Variants of an antibody Fv against a Megasphaera nucleotidyltransferase family protein

The target was a nucleotidyltransferase family protein from Megasphaera: MGIIMTVYSIYEEPVQRVKDVVLQHFKERDVRVYLFGSWARGEQKMSSDIDIAIDSRDDISYEITLLRERLEESTIPRHVDVVDMHHAGAALCRRIREEGVLWKE

Starting Fv, with heavy chain (HC) and light chain (LC) each numbered sequentially: VH: QVQLVQSGAEVKKPGASVKVSCKASGYALANKKKHWVRQAPGQGLEWMGRIIHDGITIKYAPRLQDRVTMTRDTSTSTVYMELSSLRSEDTAVYYCARLRQYLPNDYWGQGTTVTVSS VL: DVVMTQSPLSLPVTLGQPASISCKSSQSVEDLYGINYLHWFQQRPGQSPRRLIYKASDRDSGVPDRFSGSGSGTDFTLKISRVEAEDVGVYYCMQSGQFPWTFGQGTRLEIK

Co-folded model of the target and the binder:
Amino acid sequence: MGIIMTVYSIYEEPVQRVKDVVLQHFKERDVRVYLFGSWARGEQKMSSDIDIAIDSRDDISYEITLLRERLEESTIPRHVDVVDMHHAGAALCRRIREEGVLWKE
Amino acid sequence: QVQLVQSGAEVKKPGASVKVSCKASGYALANKKKHWVRQAPGQGLEWMGRIIHDGITIKYAPRLQDRVTMTRDTSTSTVYMELSSLRSEDTAVYYCARLRQYLPNDYWGQGTTVTVSS
Amino acid sequence: DVVMTQSPLSLPVTLGQPASISCKSSQSVEDLYGINYLHWFQQRPGQSPRRLIYKASDRDSGVPDRFSGSGSGTDFTLKISRVEAEDVGVYYCMQSGQFPWTFGQGTRLEIK
């Protein structure tokens, strides 16, 4: 957690704004939230999409749709990919759990 | 009532500017991002750009970015599109729209006819 | 820019018969996670456009189930299972996978 937060300081504005929106959206729900993809690996370009994943026991497809709309309505200057791990393939889920940065439990 | 209501038809000379307004009524449309789309007579639809609720975060179609300005007035729930240095090929119906990629339903204004003639 | 190509451009149909409209994009409009940013619009004579289908296959509220969308990547189809008189108009596909958003040239549906 602390070391990973330090790494994000160079790119903090867009990623931190995404984190704030996503964690507020799910604050009353028992879900895990990961940052993954190029931002999690430190391979991002300035224009890279921000990839997040939501891990829920329950089918929360509607809540994820609302999150996607909220992010699109926001002033965040990056496209945000939101992966619903409940409906994602096993290989992608395994990669997210292995390489992702956990934002919420 | 949920609707987008646009300003009336305009006739302009080449080189002039036009500013079209789009007033949103209803909570579903107020303070939401809006798109502008135009349609020349007998032609298809052309996306012009999109303005977010903050009035600052704007994306313009590259073909038009030098001539188009989009603004908003929060107190009246109105968005504006201004097109400068008008040419005859700018003759079109101009629509504002509330478009969503992930959720059902769109909303369109009634259209504003702009005629550019010498 | 992503070029959207529709076929046919003119589609005369006998009332009650099916209709099919093709839309091809010059690049994929599918993201890495399977979402297709492809939408279908209807414009009746003298009216503003109205969306029928979003994300390739999802119907908007109030759209009759005789309208269906299918396809992925670069190839998409709008189908009307039984054409009714109210279906006369121009149909456009549009991609929102990247800026600028772009429309196909339109398909004019007429009752013959």
């Amino acid at each position: 957690m602390g070391i990973i937060m330090t790494v994000y300081s160079i790119y903090e504005e867009p990623v931190q704004r995404v984190k704030d929106v996503v964690l507020q959206h799910f604050k009353e729900r028992d879900v895990r939230v990961y940052l993954f993809g190029s931002w999690a690996r430190g391979e991002q370009k300035m224009s890279s999409d921000i990839d997040i994943a939501i891990d829920s026991r329950d089918d929360i497809s509607y809540e994820i749709t609302l999150l996607r709309e909220r992010l699109e309505e926001s002033t965040i200057p990056r496209h945000v990919d939101v992966v619903d791990m409940h409906h994602a393939g096993a290989a992608l889920c395994r990669r997210i759990r292995e390489e992702g940065v956990l934002w919420k439990e | 009532q949920v609707q987008l209501v646009q300003s009336g038809a305009e006739v302009k000379k080449p080189g002039a500017s036009v500013k079209v307004s789009c007033k949103a009524s209803g909570y579903a449309l107020a303070n939401k991002k809006k798109h502008w789309v135009r349609q020349a007579p007998g032609q298809g639809l052309e996306w012009m750009g999109r303005i977010i609720h903050d009035g600052i975060t704007i994306k313009y179609a590259p073909r038009l970015q030098d001539r188009v300005t989009m603004t908003r007035d929060t107190s009246t729930s109105t968005v504006y599109m201004e097109l400068s240095s008008l040419r005859s090929e700018d003759t079109a119906v101009y629509y504002c729209a509330r478009l969503r990629q992930y959720l059902p339903n769109d909303y369109w204004g009634q259209g504003t006819t702009v005629t550019v003639s010498s | 820019d992503v070029v959207m190509t529709q076929s046919p451009l003119s589609l005369p149909v006998t009332l009650g018969q099916p209709a099919s409209i093709s839309c091809k994009s010059s690049q994929s409009v599918e993201d890495l996670y399977g979402i297709n940013y492809l939408h279908w619009f209807q414009q009746r004579p003298g009216q503003s456009p109205r969306r029928l289908i979003y994300k390739a296959s999802d119907r908007d509220s109030g759209v009759p189930d005789r309208f269906s969308g299918s396809g992925s990547g670069t190839d998409f189809t709008l189908k009307i299972s039984r054409v009714e008189a109210e279906d006369v108009g121009v149909y456009y596909c549009m991609q929102s996978g990247q800026f600028p958003w772009t429309f196909g040239q339109g398909t004019r549906l007429e009752i013959k």

All structures were predicted, and all effects were calculated at the binding interface rather than measured.

HC Ile52Lys, in CDR-H2, was strongly favored by the calculation over the starting design. Isoleucine had rested against target Ser74, whereas lysine hydrogen-bonded to the backbone of target Glu72 and Ser74. Its long, amine-tipped side chain probably suited the carbonyls of this acidic stretch. The change was carried forward.

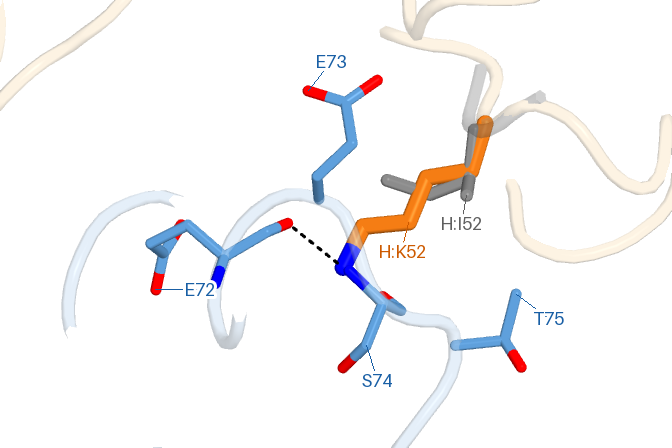
HC Ile52Lys beside target Glu72, Glu73, Ser74 and Thr75, with the old side chain gray, the new one orange and target residues blue. These views use one predicted model apiece and draw its polar contacts as dashes; the text follows the consensus of the predictions, so the two can differ.

HC Lys32His, in CDR-H1, gave a poorer predicted binder than the best design so far. Both side chains lay against target Glu73. HC Lys33 gained salt bridges to target Glu69 and Glu73, but HC Arg98 lost its bridge to Glu73. Removing positive charge near these glutamates may have outweighed the gains.

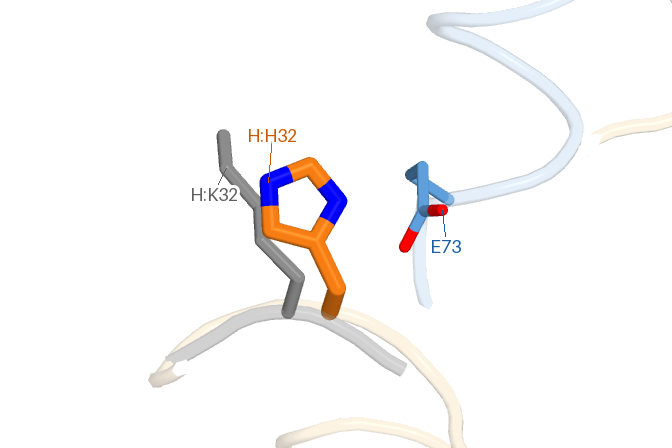
HC Lys32His beside target Glu73.

The mutant combining HC Asp54Leu in CDR-H2 with LC Lys55Ser in CDR-L2 was strongly disfavored by the calculation. The aspartate had contacted target Thr75, while the lysine had no consistent partner. The mutant could not be placed reliably on the target, so neither its contacts nor each change's share could be assessed.

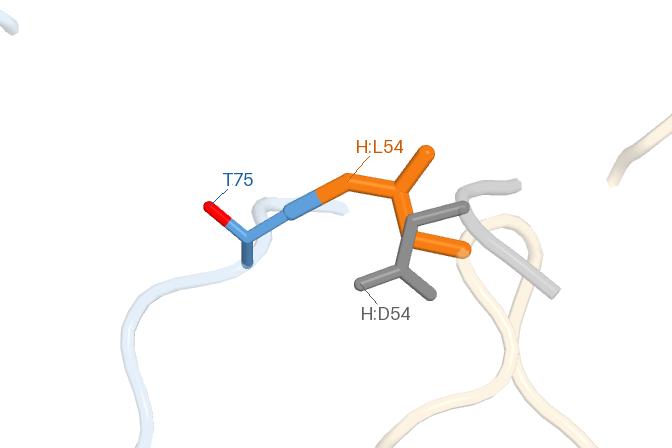
HC Asp54Leu beside target Thr75.

Together, HC Thr57Arg in CDR-H2 and HC Tyr102Val in CDR-H3 were expected to reduce affinity greatly. Threonine had touched target Thr75, and tyrosine had lain across target helix residues Arg68, Glu69 and Glu72, with a backbone hydrogen bond to Glu69. No dependable binding mode emerged. Loss of the ring was a plausible cause, but was not isolated.

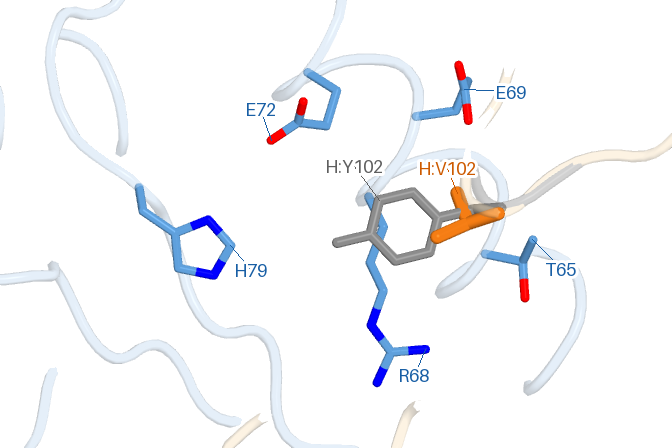
HC Tyr102Val, laid onto the earlier design's pose, near target Arg68, Glu69 and Glu72.

LC Leu32Lys in CDR-L1 with LC Trp101Arg in CDR-L3 produced a better predicted binder. Neither original residue had engaged the target steadily. The lysine formed a salt bridge with target Asp51 and the arginine grazed target Glu72, although HC Lys33 lost packing against target Glu73 and HC Gln101 its hydrogen bond to Glu72. Added positive charge probably suited the acidic surface, though neither change could be credited alone. Both were kept.

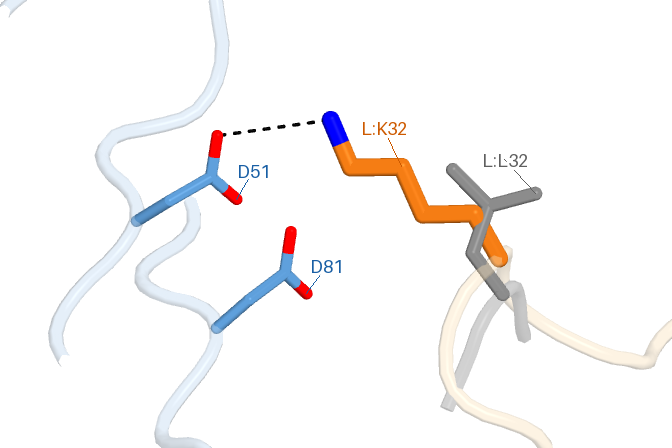
LC Leu32Lys near target Asp51 and Asp81.

Pairing HC Lys33Leu in CDR-H1 with HC Tyr102Gln yielded a much poorer predicted binder. Leucine kept the backbone hydrogen bond to target Glu73 but could not replace lysine's salt bridge to target Glu72. Glutamine retained contact with target Arg68 and the backbone bond to target Glu69, but no longer packed against that glutamate. Either loss could have contributed.

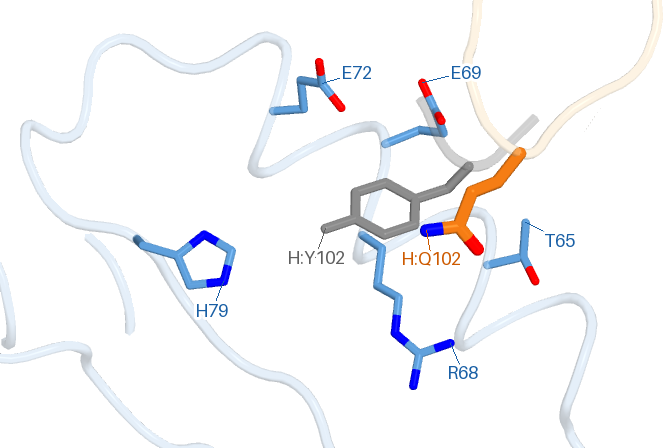
HC Tyr102Gln near target Arg68, Glu69 and Glu72.

LC Asp31Asn, in CDR-L1, was expected to enhance affinity. Aspartate had placed a negative charge near Asp81 on a target strand, and the similarly sized, neutral asparagine hydrogen-bonded to it instead. HC Gln101 also regained its hydrogen bond to target Glu72. A repulsion had apparently become an attraction, and this mutant became the best design so far.

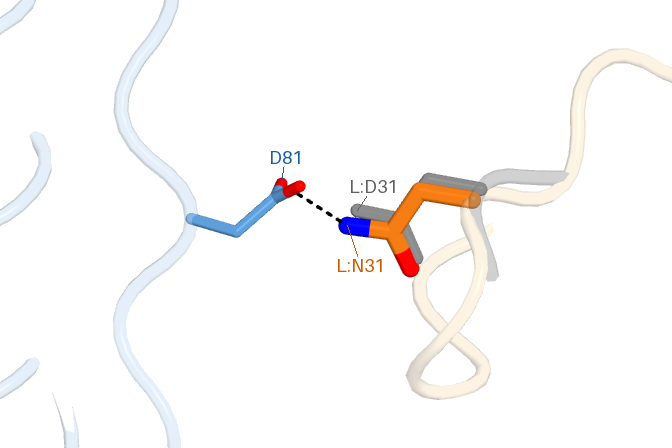
LC Asp31Asn beside target Asp81.

At the same position, LC Asn31Ser left predicted affinity about unchanged. Serine only brushed target Asp81, without asparagine's hydrogen bond. This suggested that removing the negative charge had mattered more than forming the bond. Asparagine was retained.

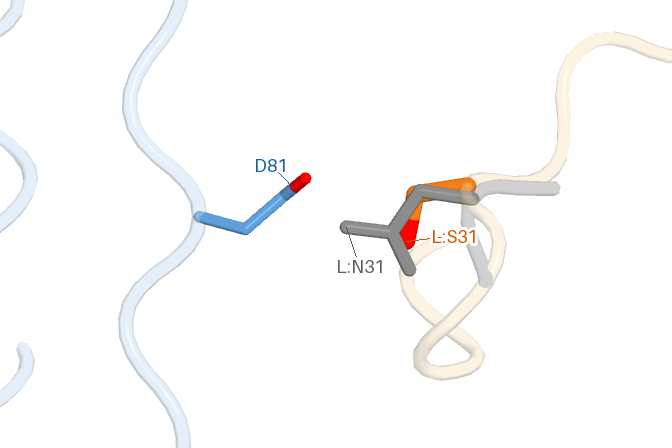
LC Asn31Ser beside target Asp81.

The CDR-H3 pair HC Arg98Asn and HC Arg100Tyr was neither favored nor disfavored by the calculation. Asparagine gave up the salt bridge to target Glu73, while tyrosine contacted target Glu69 as arginine had. HC Gln101 lost its hydrogen bond to target Glu72, but HC Lys33 gained bridges to target Glu69 and Glu73, possibly compensating. Neither change was kept.

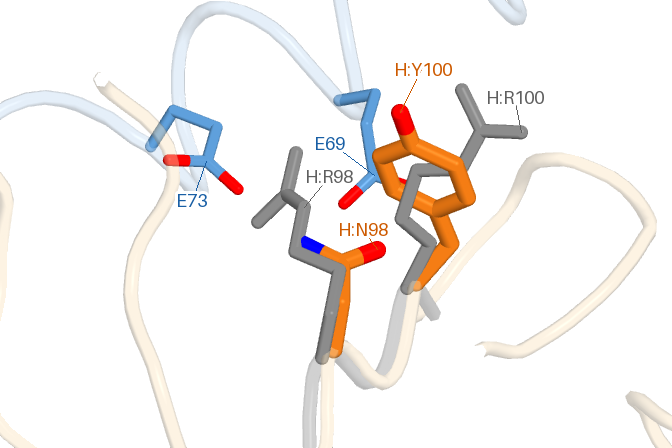
HC Arg98Asn and HC Arg100Tyr near target Glu69 and Glu73.

HC Tyr102Arg was expected to reduce affinity sharply. Arginine preserved tyrosine's contacts with target Arg68 and Glu69 and added salt bridges to target Glu69 and Glu72, and the LC gained bridges too. However, HC Gln101 and Leu103 lost their backbone hydrogen bonds to Glu69, and HC Arg100 its packing there. The fit of CDR-H3 against the helix seemed to matter more than extra charge pairs.

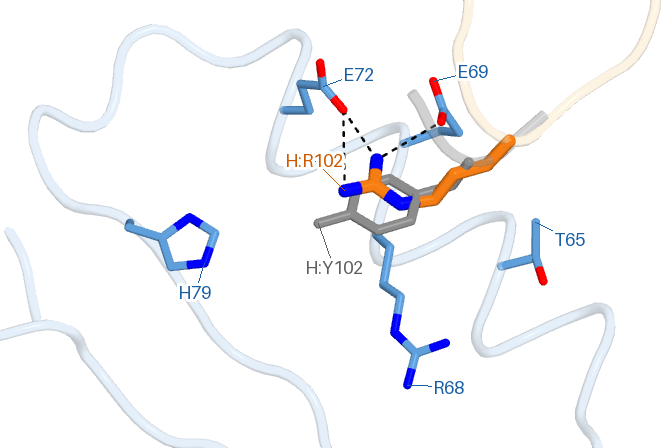
HC Tyr102Arg near target Arg68, Glu69 and Glu72.

HC Lys52Asn was disfavored by the calculation. Asparagine still hydrogen-bonded to the backbone of target Ser74, but lacked lysine's bond to the target Glu72 backbone and its contact with target Thr75. Since isoleucine had also scored below lysine, the position appeared to reward reach and positive charge.

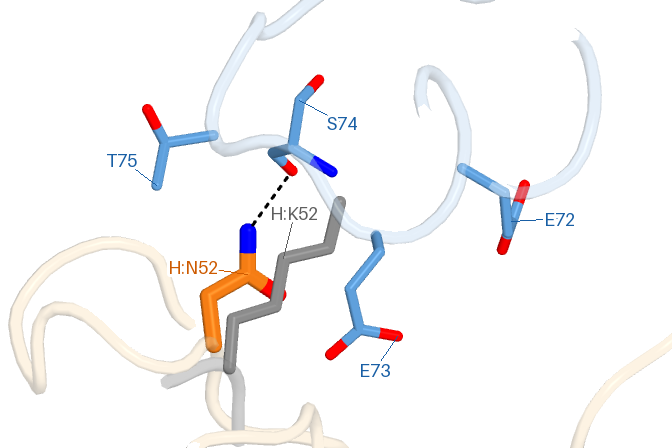
HC Lys52Asn beside target Glu72, Glu73, Ser74 and Thr75.

With HC Asp54Ser, the Fv became a far poorer predicted binder. Aspartate had sat against target Thr75, which serine scarcely reached. HC Thr57 also lost contact with Thr75, and HC Gln101 and Tyr102 lost backbone hydrogen bonds to target Glu69, although HC Arg98 gained a salt bridge there. The aspartate may have helped seat both HC loops.

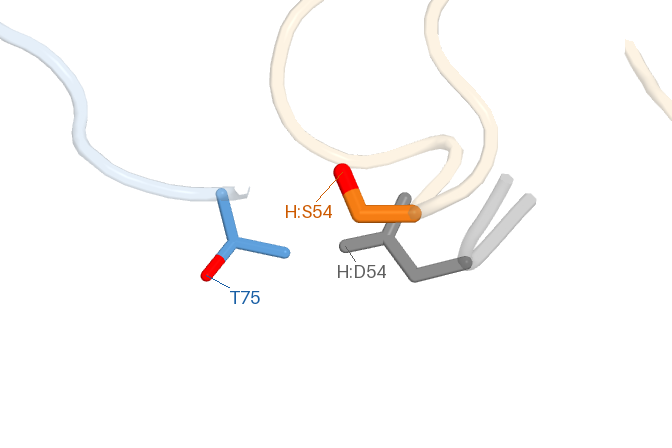
HC Asp54Ser beside target Thr75.

HC Lys33Glu was expected to reduce affinity. The backbone hydrogen bond to target Glu73 survived, but the salt bridge with target Glu72 gave way to neighboring negative charges. HC Gln101, Tyr102 and Leu103 all lost backbone bonds to target Glu69, suggesting that the repulsion also disturbed CDR-H3.

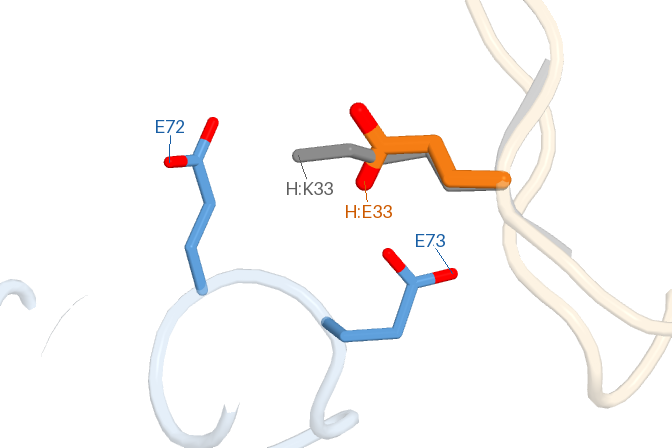
HC Lys33Glu beside target Glu72 and Glu73.

HC Tyr102Ile was heavily disfavored by the calculation. Isoleucine still met target Arg68 and Glu69 and also touched target Thr65, but both it and HC Gln101 lacked the earlier backbone hydrogen bonds to Glu69. New salt bridges from HC Arg98 and Arg100 to that glutamate evidently did not compensate. A branched aliphatic side chain seemed unable to seat the loop as the flat ring had.

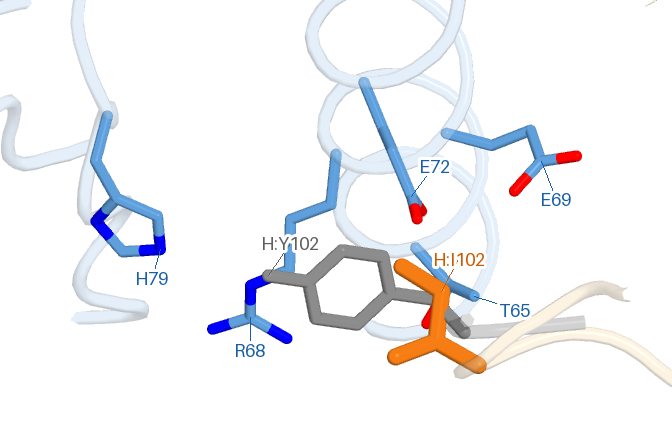
HC Tyr102Ile near target Thr65, Arg68 and Glu69.

LC Tyr37Leu, in CDR-L1, made a much poorer predicted binder. Tyrosine had only skimmed target His79 and Asp81, and leucine made no persistent contact. HC Leu103 lost its backbone hydrogen bond to target Glu69, while HC Tyr102 gained contact with target Glu72. These small differences did not readily explain so large an effect.

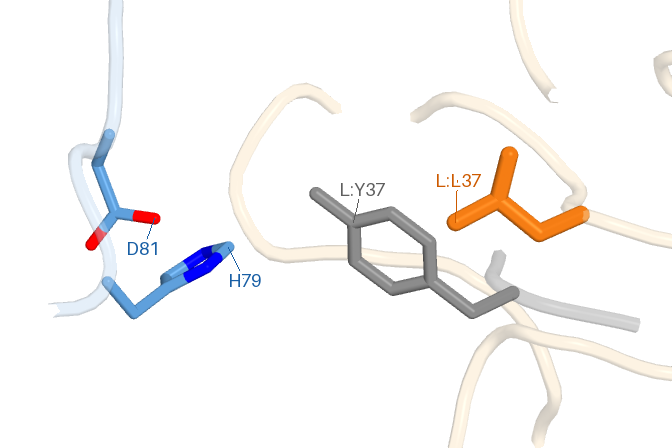
LC Tyr37Leu near target His79 and Asp81.

For LC Tyr37Lys, a reduction in affinity was expected. Lysine kept a glancing contact with target His79 but none with target Asp81. HC Leu103 again lost its backbone bond to target Glu69, and HC Tyr102 its packing there. Both replacements thus hinted that LC Tyr37 supported CDR-H3 indirectly.

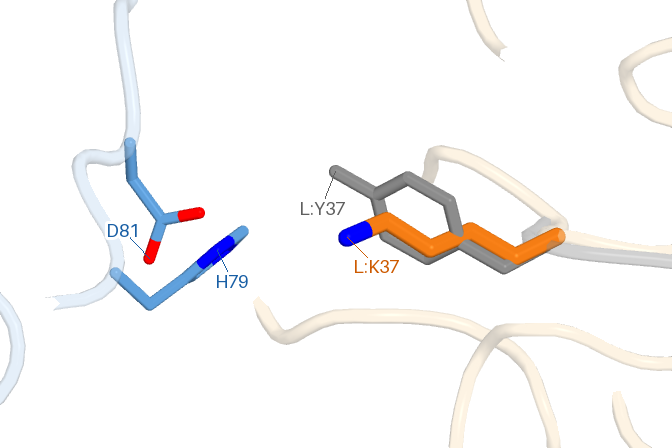
LC Tyr37Lys near target His79 and Asp81.

The best design overall, a far better predicted binder than the start with a confidently modeled interface, carried HC Ile52Lys, LC Asp31Asn, LC Leu32Lys and LC Trp101Arg: VH: QVQLVQSGAEVKKPGASVKVSCKASGYALANKKKHWVRQAPGQGLEWMGRIKHDGITIKYAPRLQDRVTMTRDTSTSTVYMELSSLRSEDTAVYYCARLRQYLPNDYWGQGTTVTVSS VL: DVVMTQSPLSLPVTLGQPASISCKSSQSVENKYGINYLHWFQQRPGQSPRRLIYKASDRDSGVPDRFSGSGSGTDFTLKISRVEAEDVGVYYCMQSGQFPRTFGQGTRLEIK

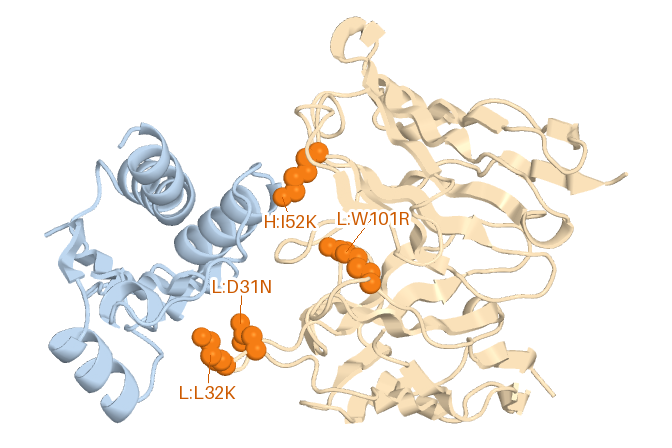
The final complex, with the target pale blue, the binder pale orange and side chains that differ from the start as orange spheres.

Overall, the predictions favored positive charge at particular places on this acidic surface: HC Lys33 against target Glu72, and HC Lys52 reaching the backbone of target Glu72 and Ser74. LC Lys32, facing target Asp51, was favored together with LC Arg101. Beside target Asp81, LC position 31 was best neutral and polar, as asparagine or serine. The calculation also preferred tyrosine at HC 102 and LC 37 and aspartate at HC 54, apparently to hold the CDR-H3 backbone against target Glu69. HC Leu103 on the target helix and LC Tyr33 against target Phe36, Val83 and Leu92 supplied further modeled packing, but were not varied. The predictions argued against acidic side chains next to target Glu72 or Asp81, shorter side chains at HC 52 or 54, and trading the backbone hydrogen bonds of CDR-H3 for additional salt bridges.